The starting design is a nanobody of 114 residues that sits against an 8-oxo-dGTP diphosphatase from Terriglobia, with all three of its CDR loops gathered around one helical stretch of the enzyme.

The target sequence: MKQVVAALLLKEDKILICQRTENQPHPLKWEFPGGKIEPHEEPVAALARELEEELGIRASIGRKVTTIQHNYGANNAVELHFYLVEEYQGELQNRIFRDIRWATRKELPAFDFLEADVAMVNDIASGRLELPVSR

The starting nanobody: QVQLVESGGGLVQVGGSLRLSCVVSGSIFDIALVGWYRQAPGKRREMVADILGDGYTTYAGSVKGRFTISRDNAKKTSYLQMNNVKPEDTGVYYCRLKHIEIYWGQGTQVTVSS

The two are predicted to dock like this:
């Protein structure tokens, strides 16, 4: 089962969301920034590395919020570990995505997210999954 | 409850213009994706345009530069301005609202005549 880390990167009442490119699997779907944990890599280190590679920031990785298992079929299953990110250094840059956006929590379900993320997105929007308001 | 009511359809000459409206009852309008879809006889329903709450728009390639989607959040209304219409624009136009759930209007007929 693939091990993936992702950030719920918060700024005030908003969360950073990222759109996949036309050339990726699941093209044009929205997701949270992150990526696969490499062999012998700790999850927090993996997420910090991915955020720097994808967005050019040095992030302070917070607590794990939730873990989601999703099966895409044909032995293609993933386990996603979501972490809070409330602080970072550097200037946010879109290095690899088709688009990046700060979206309010309530408006998240308007975006066409990866299937694995939809339930969590709806829980964030409804308030069932509570997230802190970042400064 | 959420209800979507389209209006403004009808006959329009090739090269002409028509403005469709979709009035939405319900508080979800402001934070939902609002879209216009169309269906010609014997064809699949296809996206024409959509617009996010903050005004960000997306268009199908076949209508880009000719159609403009807009929204008025105070009136809970979306508009589709159809300019330079072509015979292939003929079909039933549906308003769509996406959030946690998806809502459709009943549709309004647009017929492009020469």
């Amino acid at each position: 089962m693939k091990q993936v880390v992702a950030a719920l990167l918060l700024k005030e009442d908003k969360i950073l969301i990222c759109q996949r490119t036309e050339n990726q699997p699941h093209p044009l779907k929205w997701e949270f920034p992150g990526g696969k944990i490499e062999p012998h890599e700790e999850p927090v280190a993996a997420l910090a590395r991915e955020l720097e590679e994808e967005l050019g920031i040095r992030a302070s990785i917070g607590r794990k919020v939730t873990t989601i298992q999703h099966n895409y079929g044909a032995n293609n299953a993933v386990e996603l570990h979501f972490y809070l990110v409330e602080e970072y250094q550097g200037e946010l840059q879109n290095r690899i995505f088709r688009d990046i956006r700060w979206a309010t929590r309530k408006e998240l379900p308007a975006f066409d997210f990866l299937e694995a993320d939809v339930a969590m997105v709806n829980d964030i929007a409804s308030g069932r999954l509570e997230l802190p308001v970042s400064r | 409850q959420v209800q979507l009511v389209e209006s403004g359809g009808g006959l329009v000459q090739v090269g002409g213009s028509l403005r469709l409206s979709c009035v939405v009852s319900g508080s979800i309008f402001d934070i939902a994706l609002v879209g216009w879809y169309r269906q010609a006889p014997g064809k699949r329903r296809e996206m024409v345009a959509d617009i996010l709450g903050d005004g960000y728009t997306t268009y199908a390639g076949s209508v880009k530069g000719r159609f403009t989607i807009s929204r008025d959040n105070a009136k809970k209304t979306s508009y589709l301005q159809m300019n330079n219409v072509k015979p292939e624009d003929t079909g039933v136009y549906y308003c769509r609202l996406k959030h946690i759930e998806i809502y459709w209007g009943q549709g309004t007929q647009v017929t492009v005549s020469s």

Residues are numbered sequentially along each chain, without an antibody numbering scheme. From CDR1, I31 rests against the target's K106 and E107, and L33 against its A110. From CDR2, L52 meets the target's F111, while D54 forms a salt bridge with its R101. In CDR3, K98 hydrogen-bonds to the target backbone at P109 and F111, H99 does so at K106 while leaning on P109, and I100 lies against the target's P109 and N122. All structures here, and all verdicts on whether a swap strengthens, weakens or maintains binding, come from computation rather than measurement. Each trial alters the working design, meaning the best one so far.

When I31T is introduced into the starting design, predicted binding declines sharply. Isoleucine lies against the target's K106 and E107, whereas the threonine variant cannot be placed reliably. Both side chains are branched, so the loss may come from threonine offering less nonpolar surface to the hydrocarbon portions of those charged residues.

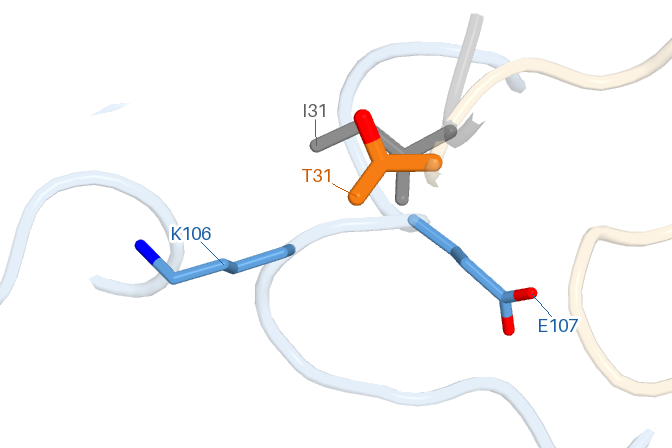
I31T beside the target's K106 and E107, with the old side chain in gray, the new one in orange and target residues in blue. In every panel, a dashed line is a polar contact in that particular model; some don't hold up in repeat predictions, and the text doesn't count them.

The next swap is D54K, and its expected effect is a much looser hold on the target. Aspartate pairs with the target's R101; with lysine, no dependable binding arrangement emerges. The likely difficulty is a positive charge facing another positive charge.

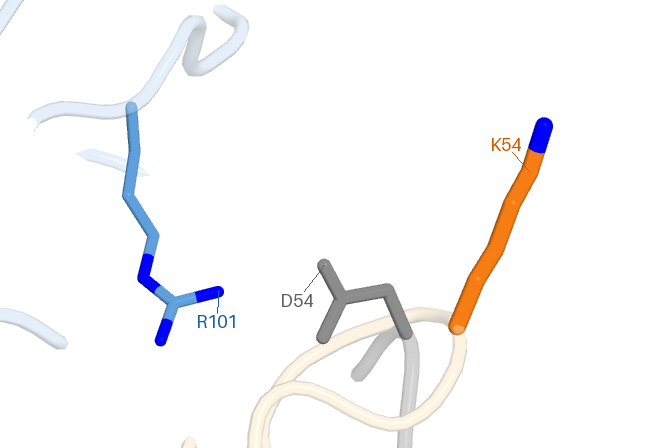
D54K shown with the target's R101.

D54W probably binds more loosely than the working design, according to the prediction. The salt bridge from position 54 disappears and the nanobody shifts, bringing tryptophan against the target's K14, W102 and T104, with a hydrogen bond to E107. The binder's D50 takes over the pairing with target R101, but its L33 leaves target A110 and its K98 loses the bond to target F111. The new contacts apparently fail to repay those losses.

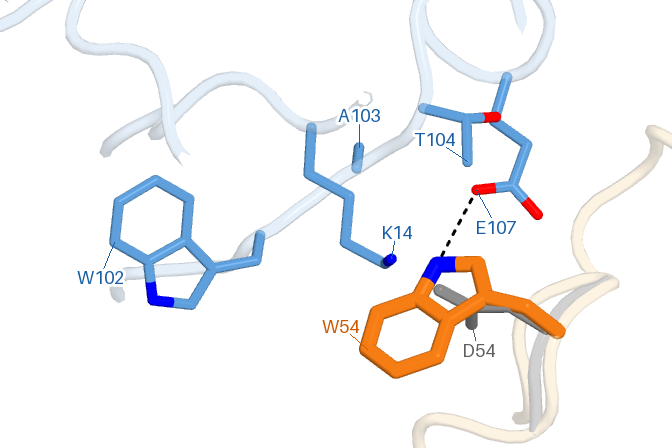
D54W with the target's K14, W102, A103, T104 and E107, the old binder superimposed on the new pose.

Following L52W, the modelled complex shows severely impaired binding. Leucine fits against the target's F111, but the tryptophan variant finds no convincing position. Since both residues are hydrophobic, the bulk of the indole ring is a plausible cause.

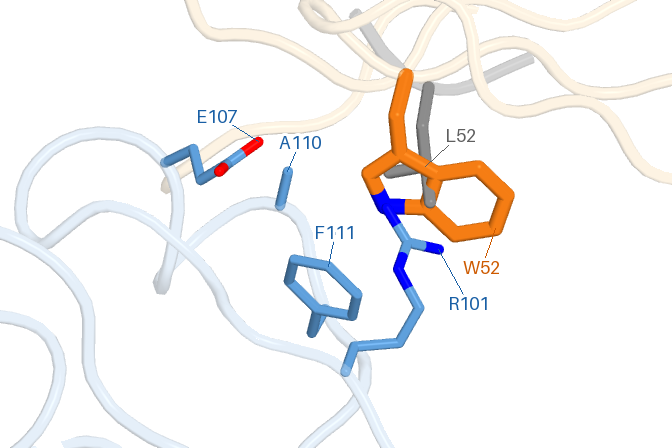
L52W among the target's R101, E107, A110 and F111.

With D54P in the working design, computed binding falls steeply. Proline has no charge to offer the target's R101 and may also distort the CDR2 backbone. The variant's placement is too uncertain to separate these explanations.

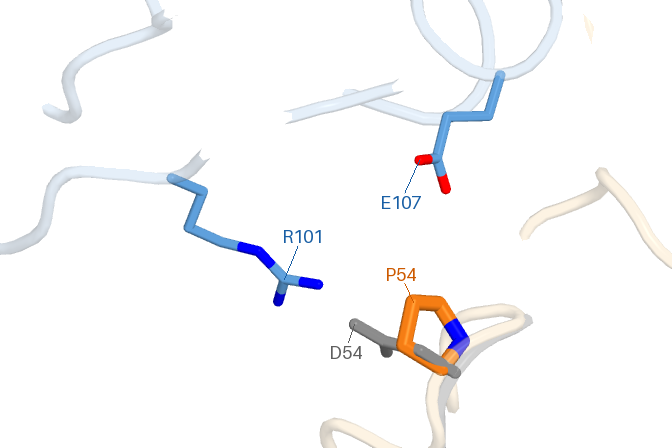
D54P near the target's R101 and E107, the variant superimposed on the earlier design's pose.

For H99G, the predicted effect is a looser grip. Histidine bonds to the backbone of target K106 and rests on P109, while glycine only grazes that proline. The binder's neighbouring K98 also loses its bond to target F111, suggesting that a side chain at position 99 helps to seat the loop.

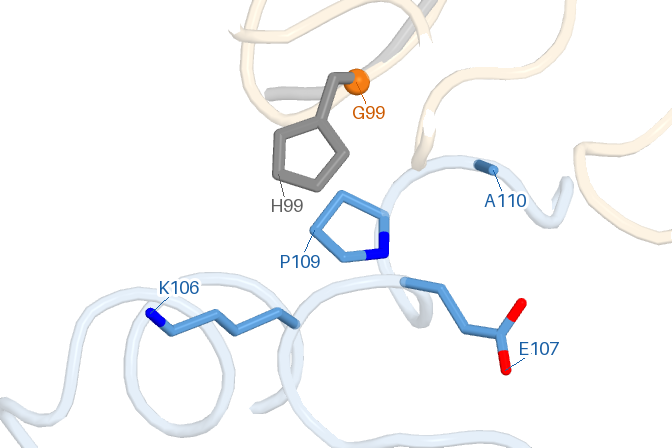
H99G facing the target's K106, E107, P109 and A110.

H99Y comes out of the calculation as probably tighter than the working design. Tyrosine preserves the bond to the backbone of target K106 and covers A110 as well as P109, so its larger ring seems to add packing without sacrificing the polar link. In CDR2, L52 also reaches target A110, and Y56 gains a hydrogen bond to the target's Q19 and contact with its W30. The binder's I31 parts from target E107. The swap is carried forward.

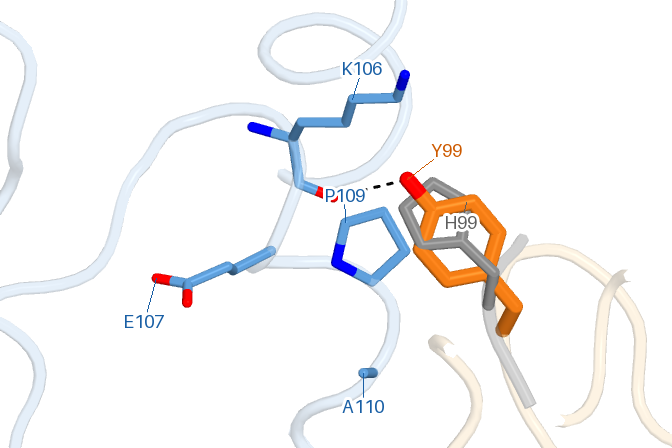
H99Y facing the target's K106, E107, P109 and A110.

After I100F, the complex is predicted to bind better. Isoleucine touches the target's P109 and N122; phenylalanine keeps both and extends to A125 and S126. A broad, flat ring appears to suit this helical surface, even though a salt bridge between the binder's framework K64 and target E22 is lost. The working design now carries H99Y+I100F.

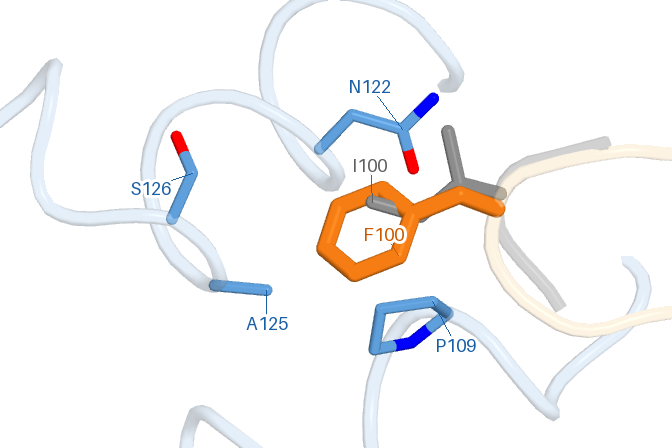
I100F against the target's P109, N122, A125 and S126.

When Y99N enters this new working design, expected binding drops a long way. Asparagine merely brushes the target's P109 and A110 and lacks tyrosine's bond to K106. The binder's L33 also loses target A110, and its F100 loses target S126. Hydrogen-bonding capacity seems of little use here without the ring's reach and surface.

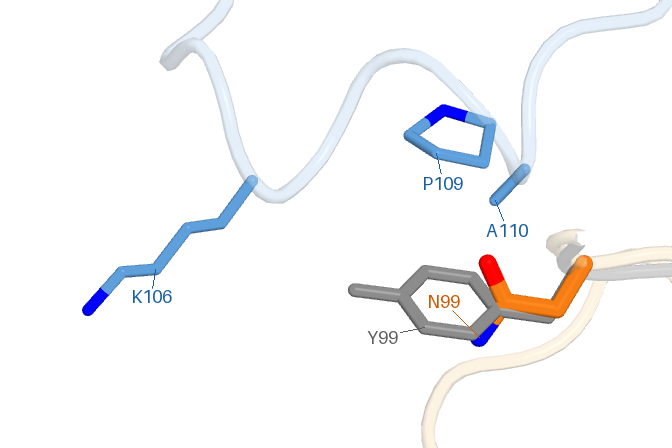
Y99N with the target's K106, P109 and A110.

The swap T58M leaves the modelled hold neither tighter nor looser. Threonine hydrogen-bonds to the target's Q19 and lies against its L28, whereas methionine makes only glancing contact with these and with target R98. The binder's Y56 trades a bond to target D99 for packing against R101, which may compensate in part. Threonine stays.

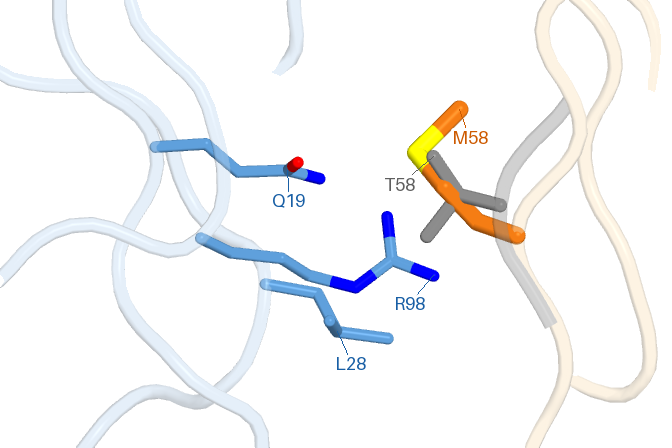
T58M beside the target's Q19, L28 and R98.

K98Y is predicted to be far looser than the working design. The binder's lysine bonds to the target backbone at P109 and F111 and runs alongside D112; with tyrosine, no trustworthy model of the complex results. A flexible chain ending in a positive charge suits backbone carbonyls near an acid, and a rigid, neutral ring probably cannot imitate it.

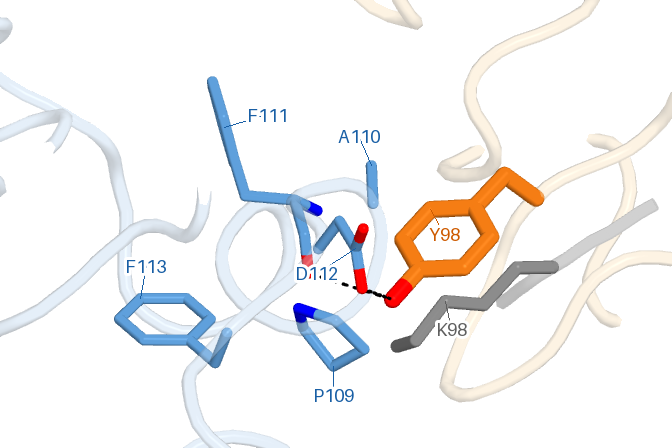
K98Y with the target's P109, A110, F111, D112 and F113.

Following L33E, the complex shows weaker computed binding. Glutamate still touches the target's A110, as leucine does, but brings a negative charge close to its D112. Repulsion is a reasonable explanation, and the binder also loses hydrogen bonds from Y56 to target Q19 and R98, and from T58 to target Q19.

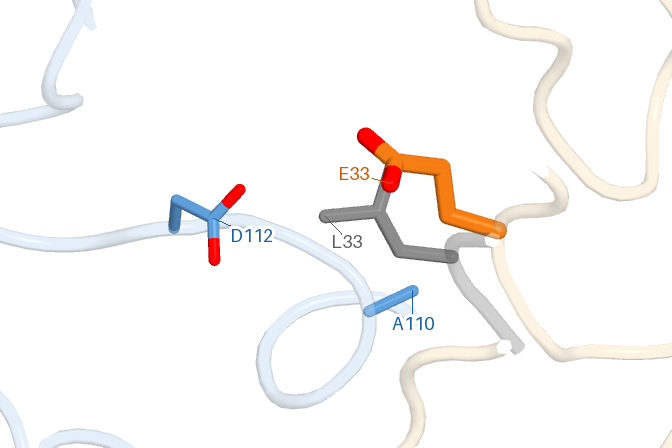
L33E beside the target's A110 and D112.

When R96N is introduced, predicted binding holds steady. This CDR3 arginine forms a salt bridge with the target's D112, while asparagine has no lasting contact, and the binder's K98 loses its bond to target P109. The contacts do not explain why so little changes, although salt bridges in water often yield little net energy. The working design keeps arginine.

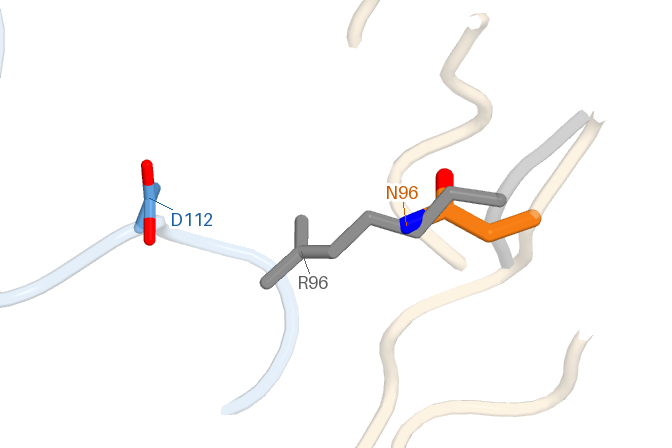
R96N shown with the target's D112.

With the swap Y99G, the expected hold becomes much looser. Tyrosine's bond to target K106 and its cover over P109 and A110 depend on a side chain that glycine lacks, and the variant has no well-defined position on the target. Added flexibility in CDR3 may contribute too.

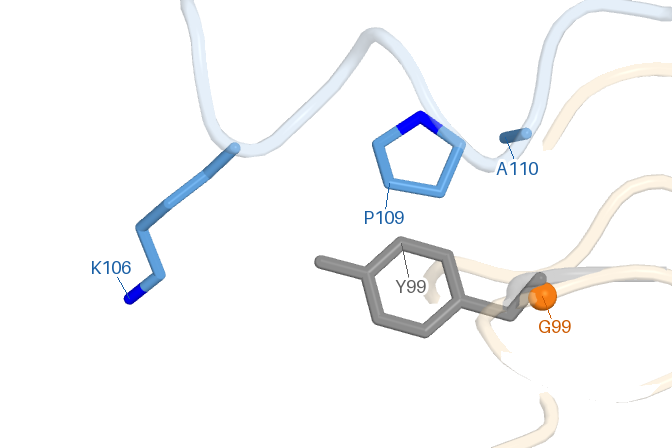
Y99G with the target's K106, P109 and A110, the variant superimposed on the earlier design's pose.

Y99R is probably far weaker than the working design, by the computed comparison. No reliable arrangement replaces tyrosine's contacts with the target's K106, P109 and A110. Arginine is long and can donate hydrogen bonds, but it lacks the aromatic ring, and its charge may be unwelcome beside the target's lysine.

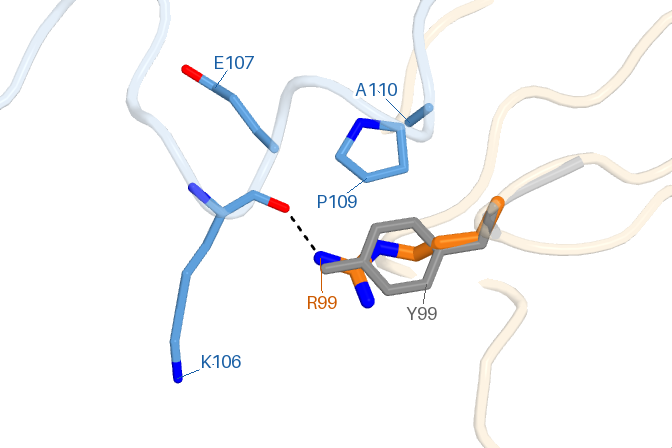
Y99R facing the target's K106, E107, P109 and A110.

After L52F, the modelled complex shows impaired binding. Leucine touches both A110 and F111 on the target, and phenylalanine only F111. Although the binder's I31 gains contact with target K106 and E107, its Y56 loses hydrogen bonds to target Q19 and R98. Taken with the tryptophan trial, this suggests that large rings at position 52 disturb the seating of CDR2.

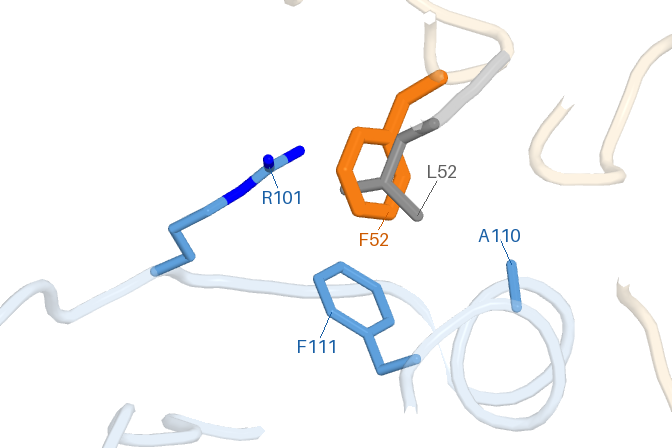
L52F among the target's R101, A110 and F111.

Introducing L33F into the working design lowers predicted binding. The ring keeps leucine's contact with target A110 and adds F111. However, the binder's L52 leaves target A110, its Y56 loses bonds to target Q19 and R98, and its D54 approaches the like charge of target E107. The extra local packing seems to come at the expense of the neighbouring loop.

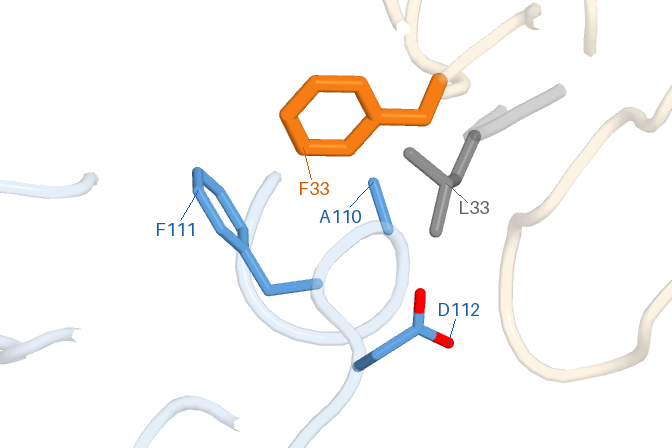
L33F beside the target's A110, F111 and D112.

For T58S, the computed effect is a tighter hold. Serine gives up threonine's contact with the target's L28, keeps the hydrogen bond to Q19 and adds one to target R98. Removing the methyl group may free the hydroxyl to serve both partners. The binder's Y56 settles against target Q19 and R101 while losing its bond to D99, the binder's L52 leaves target A110, and framework K64 regains its salt bridge with target E22. The swap is kept.

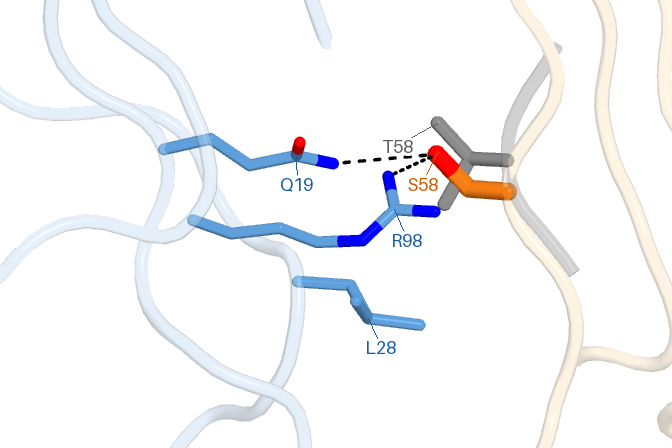
T58S beside the target's Q19, L28 and R98.

The best design overall is T58S+H99Y+I100F, which has a confidently modelled interface and is predicted to bind far better than the starting nanobody.

Its sequence: QVQLVESGGGLVQVGGSLRLSCVVSGSIFDIALVGWYRQAPGKRREMVADILGDGYTSYAGSVKGRFTISRDNAKKTSYLQMNNVKPEDTGVYYCRLKYFEIYWGQGTQVTVSS

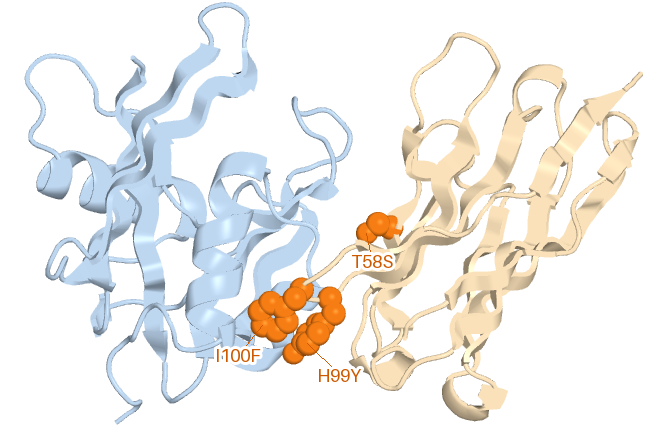
The whole final complex, with the target in pale blue, the binder in pale orange and the side chains of T58S+H99Y+I100F as orange spheres.

Against this target, the predictions favor a CDR3 that combines hydrogen bonds to the target backbone with aromatic packing. Lysine at binder position 98 engages the backbone of target P109 and F111. Tyrosine at 99 bonds to target K106 while covering P109 and A110, and phenylalanine at 100 spreads from target P109 to N122, A125 and S126. Tyrosine at 98 is disfavored, as are glycine, asparagine and arginine at 99. The salt bridge from binder R96 appears dispensable.

Beside the target's A110 and F111, the predictions favor moderate aliphatic size: leucine at binder positions 33 and 52, avoiding aromatic rings at either and an acid at 33, near target D112. Isoleucine is preferred to threonine at binder position 31, at least in the starting design. The target's strands call for polar partners from CDR2, namely aspartate at 54 opposite target R101, in preference to lysine, tryptophan or proline, and a small hydroxyl at 58 to reach target Q19 and R98. The binder's Y56 bonds to those same two residues, though no trial tests it directly. More bulk is rewarded at binder positions 99 and 100 when it comes as an aromatic ring, but is expected to weaken binding at 33 and 52.